The target is the headpiece (HP) domain of human dematin, an actin-binding protein of the red cell membrane skeleton. Its site combines a helical face, bearing leucine and tryptophan, with loops rich in arginine.

Target sequence: VLEQKIYPYEMLVVTNKGRTKLPPGVDRMRLERHLSAEDFSRVFAMSPEEFGKLALWKRNELKKKASLF

The starting design is an 83-residue minibinder that meets this site with helices 2 and 3: SEEEEAAEAADEPELRELEQGDQEIRDAVSDYRQMRSEMRGPIRAARAAGGAEVRSLRRMLRTNRSIYRDTFQELREERARNS

A model of the two together, with the target as the first chain:
Amino acid sequence: VLEQKIYPYEMLVVTNKGRTKLPPGVDRMRLERHLSAEDFSRVFAMSPEEFGKLALWKRNELKKKASLF
Amino acid sequence: SEEEEAAEAADEPELRELEQGDQEIRDAVSDYRQMRSEMRGPIRAARAAGGAEVRSLRRMLRTNRSIYRDTFQELREERARNS
């Protein structure tokens, strides 16, 4: 896994205005990849490896609940 | 099922139009098709098992579709502002 530019969770949250203030260099379809390991664990209660084993539709549900989609 | 196939076919003209856009839009369309394909099996299995979970799975499908439709709209609007 390549390292990604990491931002605090609060900078990655999608508002009801959409993704209008995302930091530079983020992949808007994969916002969770820009979380620190600490924030990822706090937000999803699983490792990135466990998350990556889920089907895409399940990952989308979790990201939506966390406001990362 | 015939209903799910019809719904997917109804989406295809819009998806093909979106695929004429930039790479970010094309990647989102690819994700949408992957999500749709991945849900076919679970829904079919739930229906075969008596249907108890079908409503929940269809709700998840609708939620996922809404996510992608919002994403497509955002990307189209961003492209229009930048053109």
């Amino acid at each position: 896994v390549l390292e990604q530019k990491i931002y605090p969770y609060e900078m990655l949250v999608v508002t009801n205005k959409g993704r209008t203030k995302l930091p530079p260099g983020v992949d808007r379809m994969r916002l969770e990849r820009h979380l620190s390991a600490e924030d990822f664990s706090r937000v999803f209660a699983m490792s990135p490896e466990e998350f990556g084993k889920l089907a895409l539709w399940k990952r989308n549900e979790l990201k939506k609940k966390a406001s990362l989609f | 099922s015939e209903e799910e196939e019809a719904a997917e076919a109804a989406d295809e003209p819009e998806l093909r139009e979106l695929e004429q856009g930039d790479q970010e839009i094309r990647d989102a369309v690819s994700d949408y098709r992957q999500m749709r394909s991945e849900m076919r099996g679970p829904i079919r299995a739930a229906r075969a098992a008596g249907g108890a979970e079908v409503r929940s799975l269809r709700r998840m499908l609708r939620t996922n579709r809404s996510i992608y439709r919002d994403t497509f709209q955002e990307l189209r609007e961003e492209r229009a502002r930048n053109s």

All structures and outcomes here are computed, with each design judged at its predicted interface; nothing is measured.

Round 1 puts isoleucine in place of Thr71, a helix 3 residue that only grazes target Arg19, Met29 and Phe69. The modelled interface improves greatly, and this design becomes the parent sequence, on which further changes are made. Ile71 rests against Arg19 and Met29, probably because its larger side chain spans a gap that threonine leaves open.

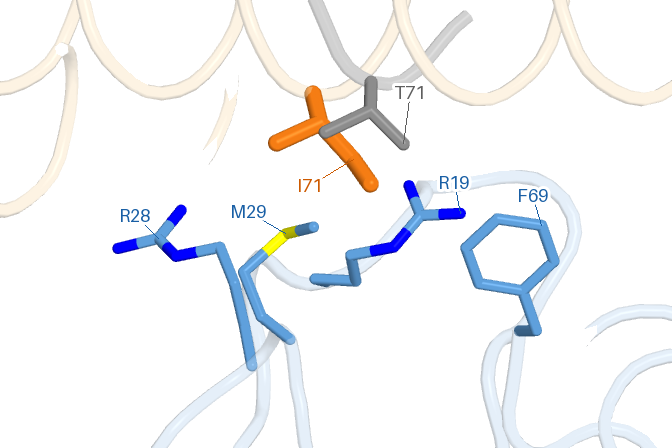
Isoleucine (orange) in place of Thr71 (gray), with target Arg19, Arg28, Met29 and Phe69 (blue). Here and below, any dashes link polar atoms that lie close in one sampled model; the discussion ignores those that don't recur across predictions.

Round 2 tries tyrosine in place of Leu75, which lies against target Arg28. Predicted binding is reduced, so leucine stays. Tyrosine still touches Arg28, but its bulky ring may fit less comfortably.

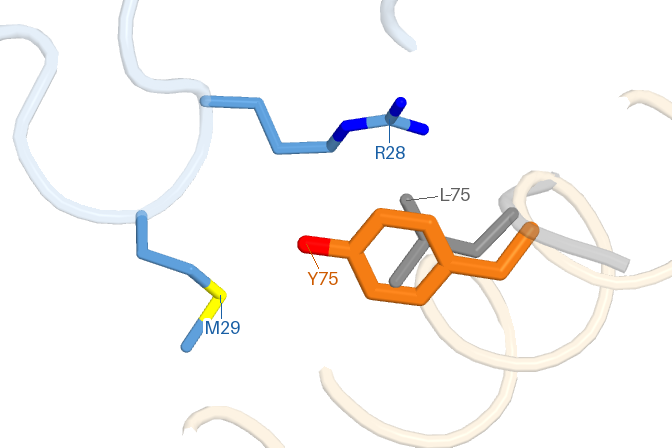
Tyrosine in place of Leu75, with target Arg28 and Met29.

Round 3 puts isoleucine in place of Leu57, which touches target Trp57, and leucine in place of Asn64, which hydrogen-bonds to target Asn60 and Glu61. Predicted binding is essentially unchanged, and neither is kept. Ile57 loses hold of the tryptophan, while Leu64 trades hydrogen bonds for packing against Asn60 and Phe69, so gains and losses may cancel.

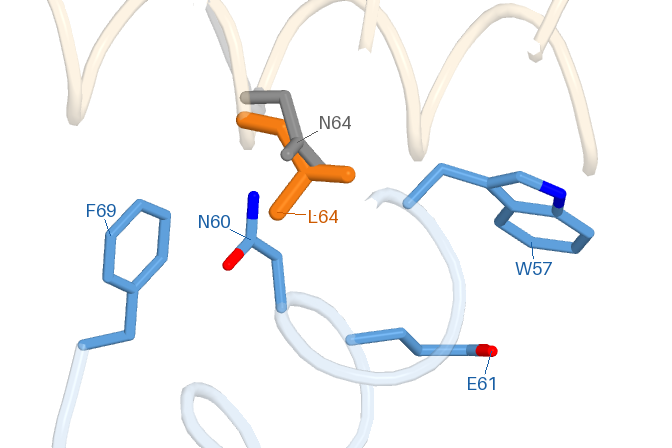
Leucine in place of Asn64, with target Trp57, Asn60, Glu61 and Phe69.

Round 4 introduces histidine in place of Met60 and glutamine in place of both Ile71 and Glu74. Met60 touches target Trp57 and Glu61, Ile71 touches Arg19 and Met29, and Glu74 forms salt bridges with Arg19 and Arg28. The modelled interface holds about level, and the parent sequence stands. His60 adds a hydrogen bond to Glu61, Gln71 meets Met29 and Phe69, and Gln74 bonds to the backbone of target Thr15, perhaps offsetting the lost salt bridges.

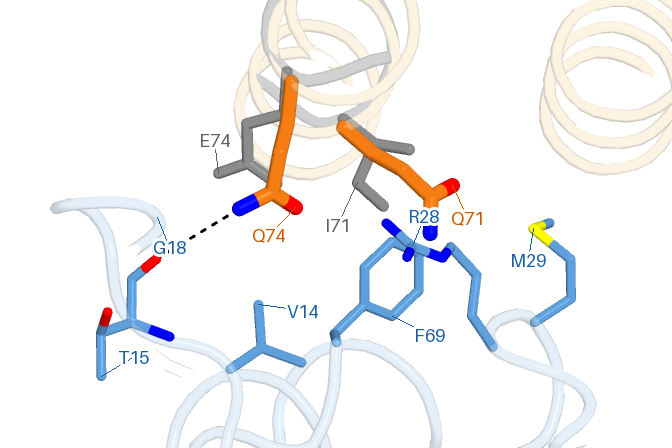
Glutamine in place of Glu74 and Ile71, the old binder overlaid on the new pose, with target Thr15, Gly18, Arg28, Met29 and Phe69.

Round 5 tests leucine in place of Glu38 and aspartate in place of Glu74, the partner of those two arginines. From helix 2, Glu38 lies along target Ala55, Leu56 and Trp57, hydrogen-bonding to the backbone of the last two. The pair is computed to be unfavorable and is dropped. Leucine's side chain cannot make those bonds, and Asp74 keeps only the Arg19 bridge; either loss could be responsible.

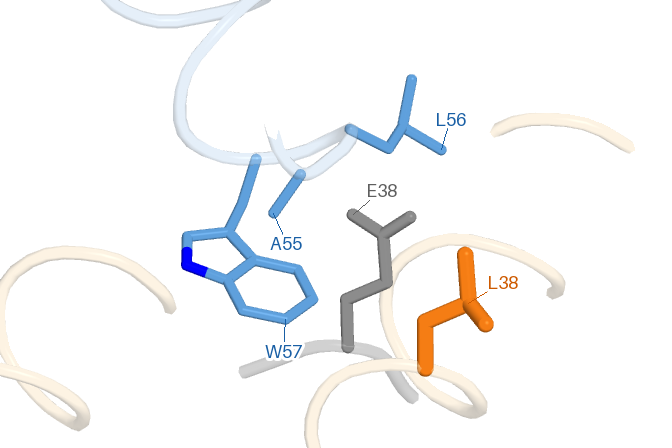
Leucine in place of Glu38, with target Ala55, Leu56 and Trp57.

Round 6 puts glutamine in place of Asp31, which touches target Met29 and Leu56 and pairs with Arg30, and tryptophan in place of Leu75, beside target Arg28. The modelled interface deteriorates, and both are discarded. Neutral Gln31 gives up the salt bridge and merely brushes the target, while Trp75 finds no lasting contact, so both may contribute.

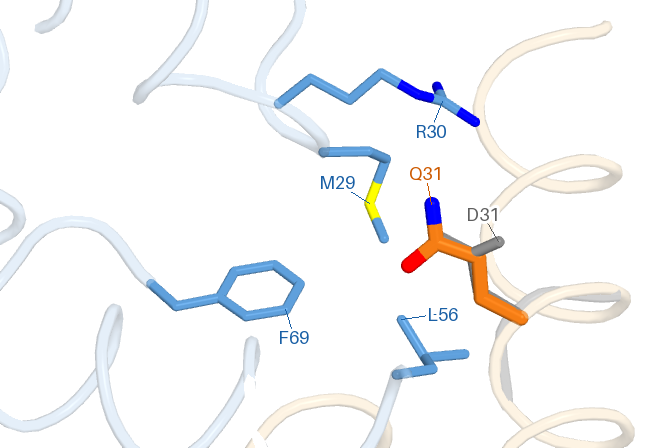
Glutamine in place of Asp31, with target Met29, Arg30, Leu56 and Phe69.

Round 7 combines methionine in place of Gln34, tyrosine in place of Leu75 and tryptophan in place of Glu78. Gln34 touches target Leu56, while Leu75 and Glu78 hold target Arg28 by packing and charge, respectively. Predicted binding is sharply reduced, and the set is rejected. Met34 still meets Leu56, but neither aromatic residue engages the target, and binder Glu24 also loses its bridge to Arg28. Releasing that arginine is the likely cost.

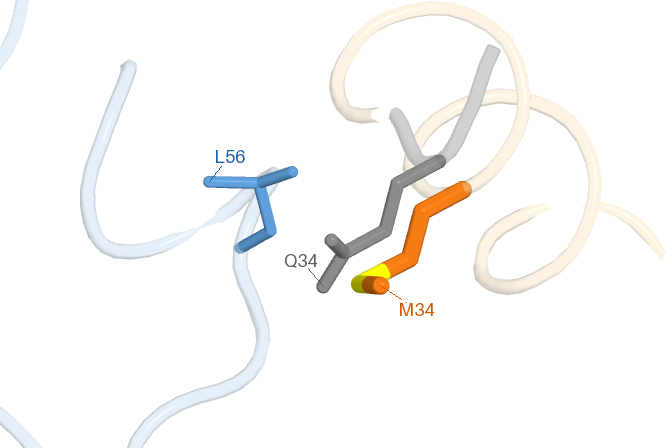
Methionine in place of Gln34, with target Leu56.

Round 8 tries tyrosine in place of Met60, which rests on target Trp57 and Glu61. This is expected to reduce affinity slightly, so methionine remains. Tyrosine keeps both partners, but binder Glu38 loses its packing against Trp57 and binder Asn64 its bond to Glu61, suggesting that the large ring disturbs its neighbors.

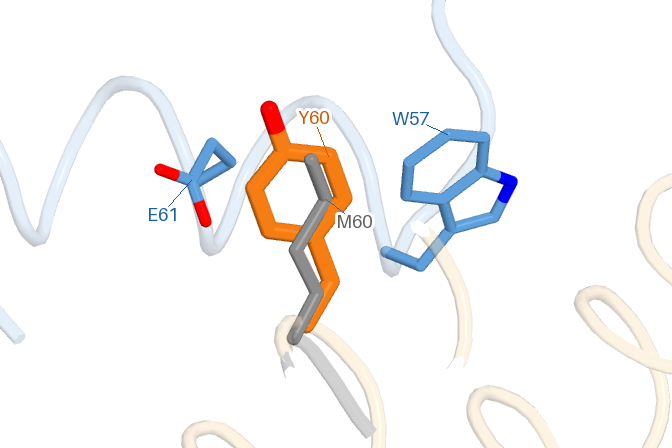
Tyrosine in place of Met60, with target Trp57 and Glu61.

Round 9 puts tyrosine in place of Glu24, helix 2's salt-bridge partner for target Arg28. Predicted binding is about the same, and the change is not adopted. Tyrosine lies against target Asp27 and Met29 and hydrogen-bonds to Asp27 and the backbone of Arg28 and Met29, apparently an even exchange for the charge pair.

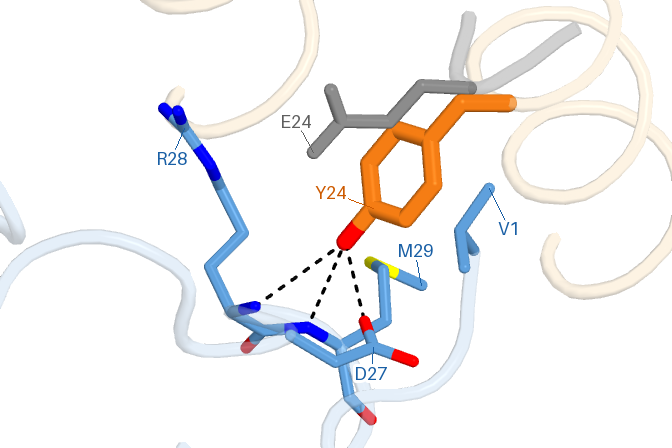
Tyrosine in place of Glu24, with target Val1, Asp27, Arg28 and Met29.

Round 10 isolates aspartate in place of Glu74, which bridges target Arg19 and Arg28, also packing against Arg19 and bonding to its backbone. The modelled interface deteriorates, so glutamate stays. One carbon shorter, aspartate retains only the Arg19 bridge, suggesting that reach matters; the equally long glutamine is tolerated amid the other changes of round 4. Aspartate could thus account for round 5, leaving the effect of Leu38 uncertain.

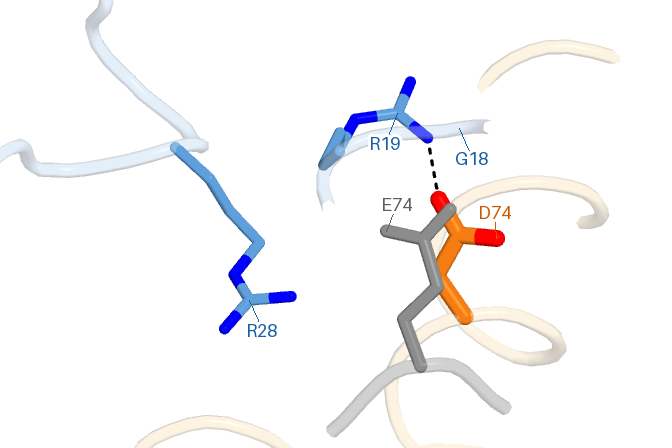
Aspartate in place of Glu74, with target Gly18, Arg19 and Arg28.

Round 11 brings aspartate in place of Pro42, alanine in place of Arg59 and glutamine in place of Asn64. Pro42 touches target Trp57, Arg59 has no stable partner, and Asn64 bonds to target Asn60 and Glu61. Together they are expected to enhance affinity, and all enter the parent sequence. Asp42 both touches and hydrogen-bonds to Trp57. Gln64 keeps asparagine's bonds, adds one to the Trp57 backbone, and nestles against Trp57, Asn60 and Phe69, while Ala59 stays out of contact. A fuller grip around the tryptophan plausibly explains the gain, though no single change can be credited.

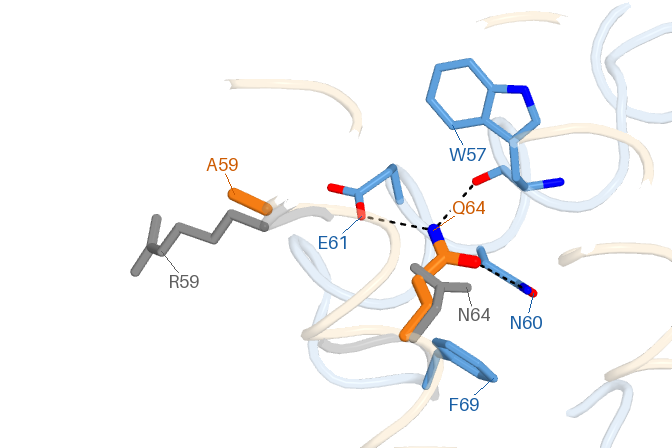
Glutamine in place of Asn64 and alanine in place of Arg59, with target Trp57, Asn60, Glu61 and Phe69.

Round 12 puts glutamate in place of Met39 and tyrosine in place of Asp42, both contacts of target Trp57, plus lysine in place of Glu78, which pairs with target Arg28. The combination is computed to be strongly unfavorable and is dropped. Tyr42 meets Ala55 and Trp57 without the hydrogen bond, Glu39 and Lys78 disengage, and binder Glu24 loses its Arg28 bridge. Likely causes include lost nonpolar cover for the tryptophan and a positive charge near the arginine.

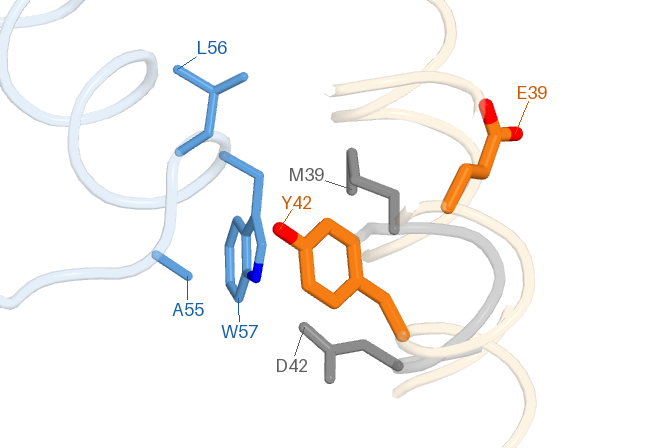
Tyrosine in place of Asp42 and glutamate in place of Met39, with target Ala55, Leu56 and Trp57.

Round 13 tests methionine in place of Ile67, which sits against target Lys64 and Phe69. Predicted binding is reduced, and isoleucine is retained. Methionine keeps both contacts and adds Asn60, yet binder Asp31 slips off target Met29 and Leu56. A local gain may come at the expense of how helix 2 sits.

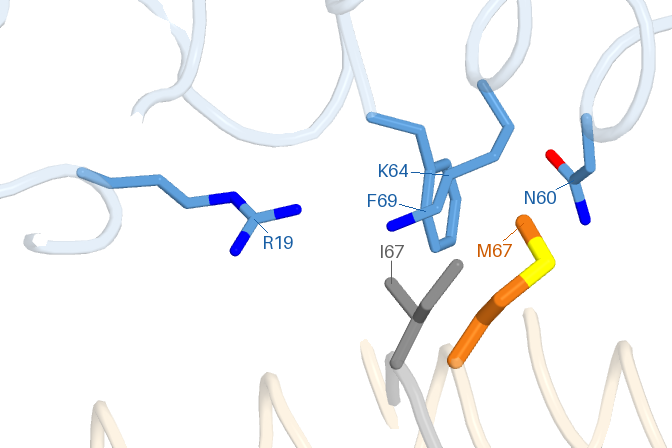
Methionine in place of Ile67, with target Arg19, Asn60, Lys64 and Phe69.

Round 14 puts asparagine in place of the binder's Asp27 and alanine in place of Ser66, neither in regular contact with the target. The modelled interface improves slightly, and both join the parent sequence. The new residues also stay clear of the target, so direct contacts do not explain the gain.

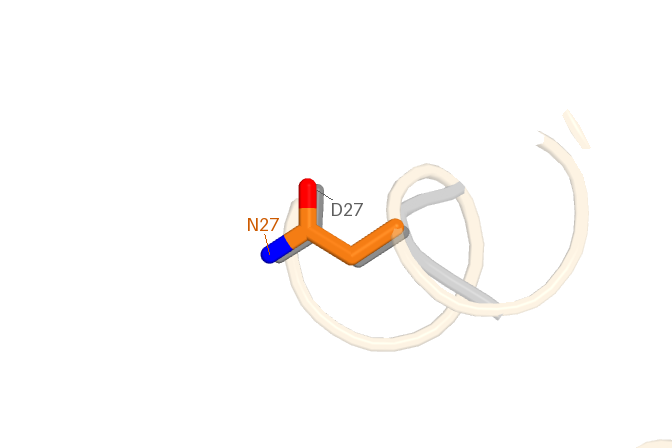
Asparagine in place of binder Asp27, with no target residue near enough to draw.

Round 15 tries alanine in place of Ser30, a helix 2 residue without a consistent target partner. Predicted binding is unchanged, and serine stays. Alanine likewise makes no lasting contact, which probably explains the indifference.

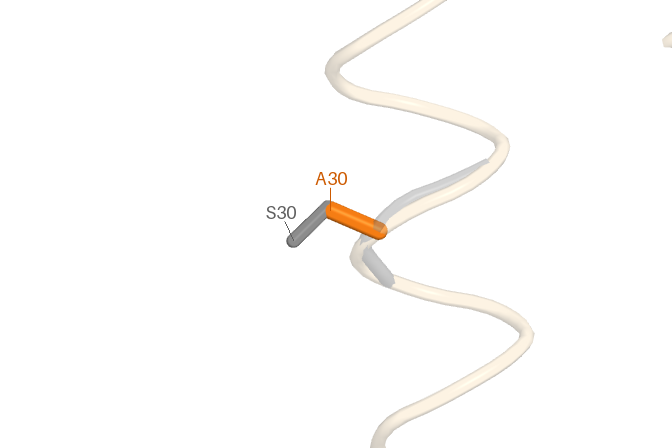
Alanine in place of Ser30, with no target residue near enough to draw.

Round 16 pairs tyrosine in place of Glu24, which bridges to target Arg28, with isoleucine in place of Gln34, which touches target Leu56. The pair is computed to be roughly neutral and is not kept. Tyr24 repeats its contacts from round 9 and Ile34 still meets Leu56, so both seem to be adequate substitutes.

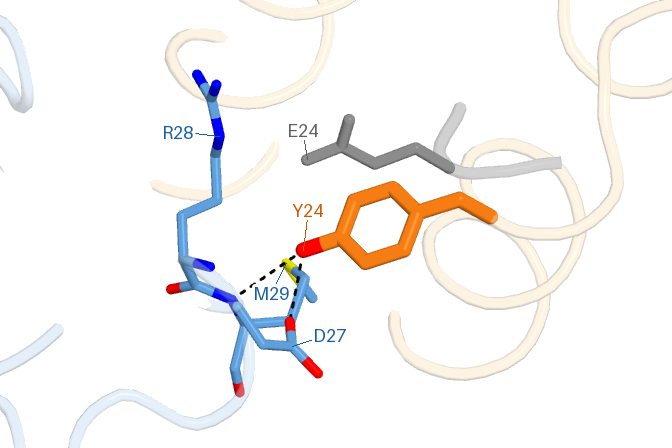
Tyrosine in place of Glu24, with target Asp27, Arg28 and Met29.

The best design is the parent sequence from round 14, carrying Asn27, Asp42, Ala59, Gln64, Ala66 and Ile71. Its interface is confidently modelled, and predicted binding is much improved over the start.

Final sequence: SEEEEAAEAADEPELRELEQGDQEIRNAVSDYRQMRSEMRGDIRAARAAGGAEVRSLRAMLRTQRAIYRDIFQELREERARNS

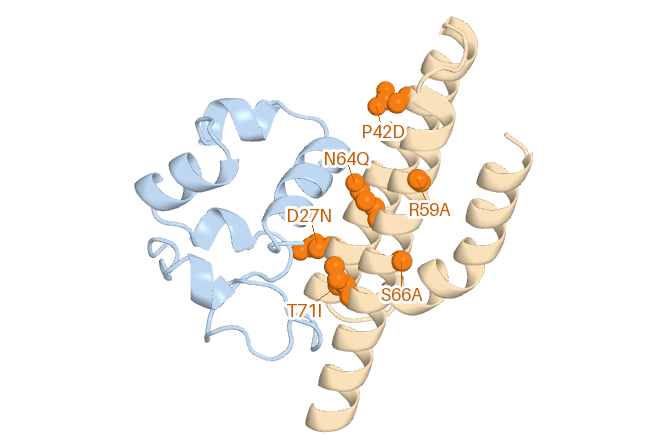
The final complex, with the target pale blue, the binder pale orange and the changed side chains as orange spheres.

The predictions favor a binder that holds both the target's helical face and its loops. The clearest gain comes from a side chain at binder position 71 large enough to reach target Met29, such as isoleucine. Around target Leu56, Trp57 and Asn60, the favored design combines nonpolar packing from Met35, Met39, Leu57 and Met60 with hydrogen bonds from Glu38, Asp42, Gln64 and Tyr68. It meets the target's arginines with acids: Asp31 for Arg30, the long Glu74 for Arg19, and Glu78, beside Leu75, for Arg28. Binder positions 24, 30 and 34 allow some variation.

The predictions disfavor aromatic residues at binder position 75, aspartate at 74, methionine at 67 and, mildly, tyrosine at 60. Both of the largest setbacks remove Glu78 alongside other changes, so leaving target Arg28 short of acidic partners appears especially worth avoiding.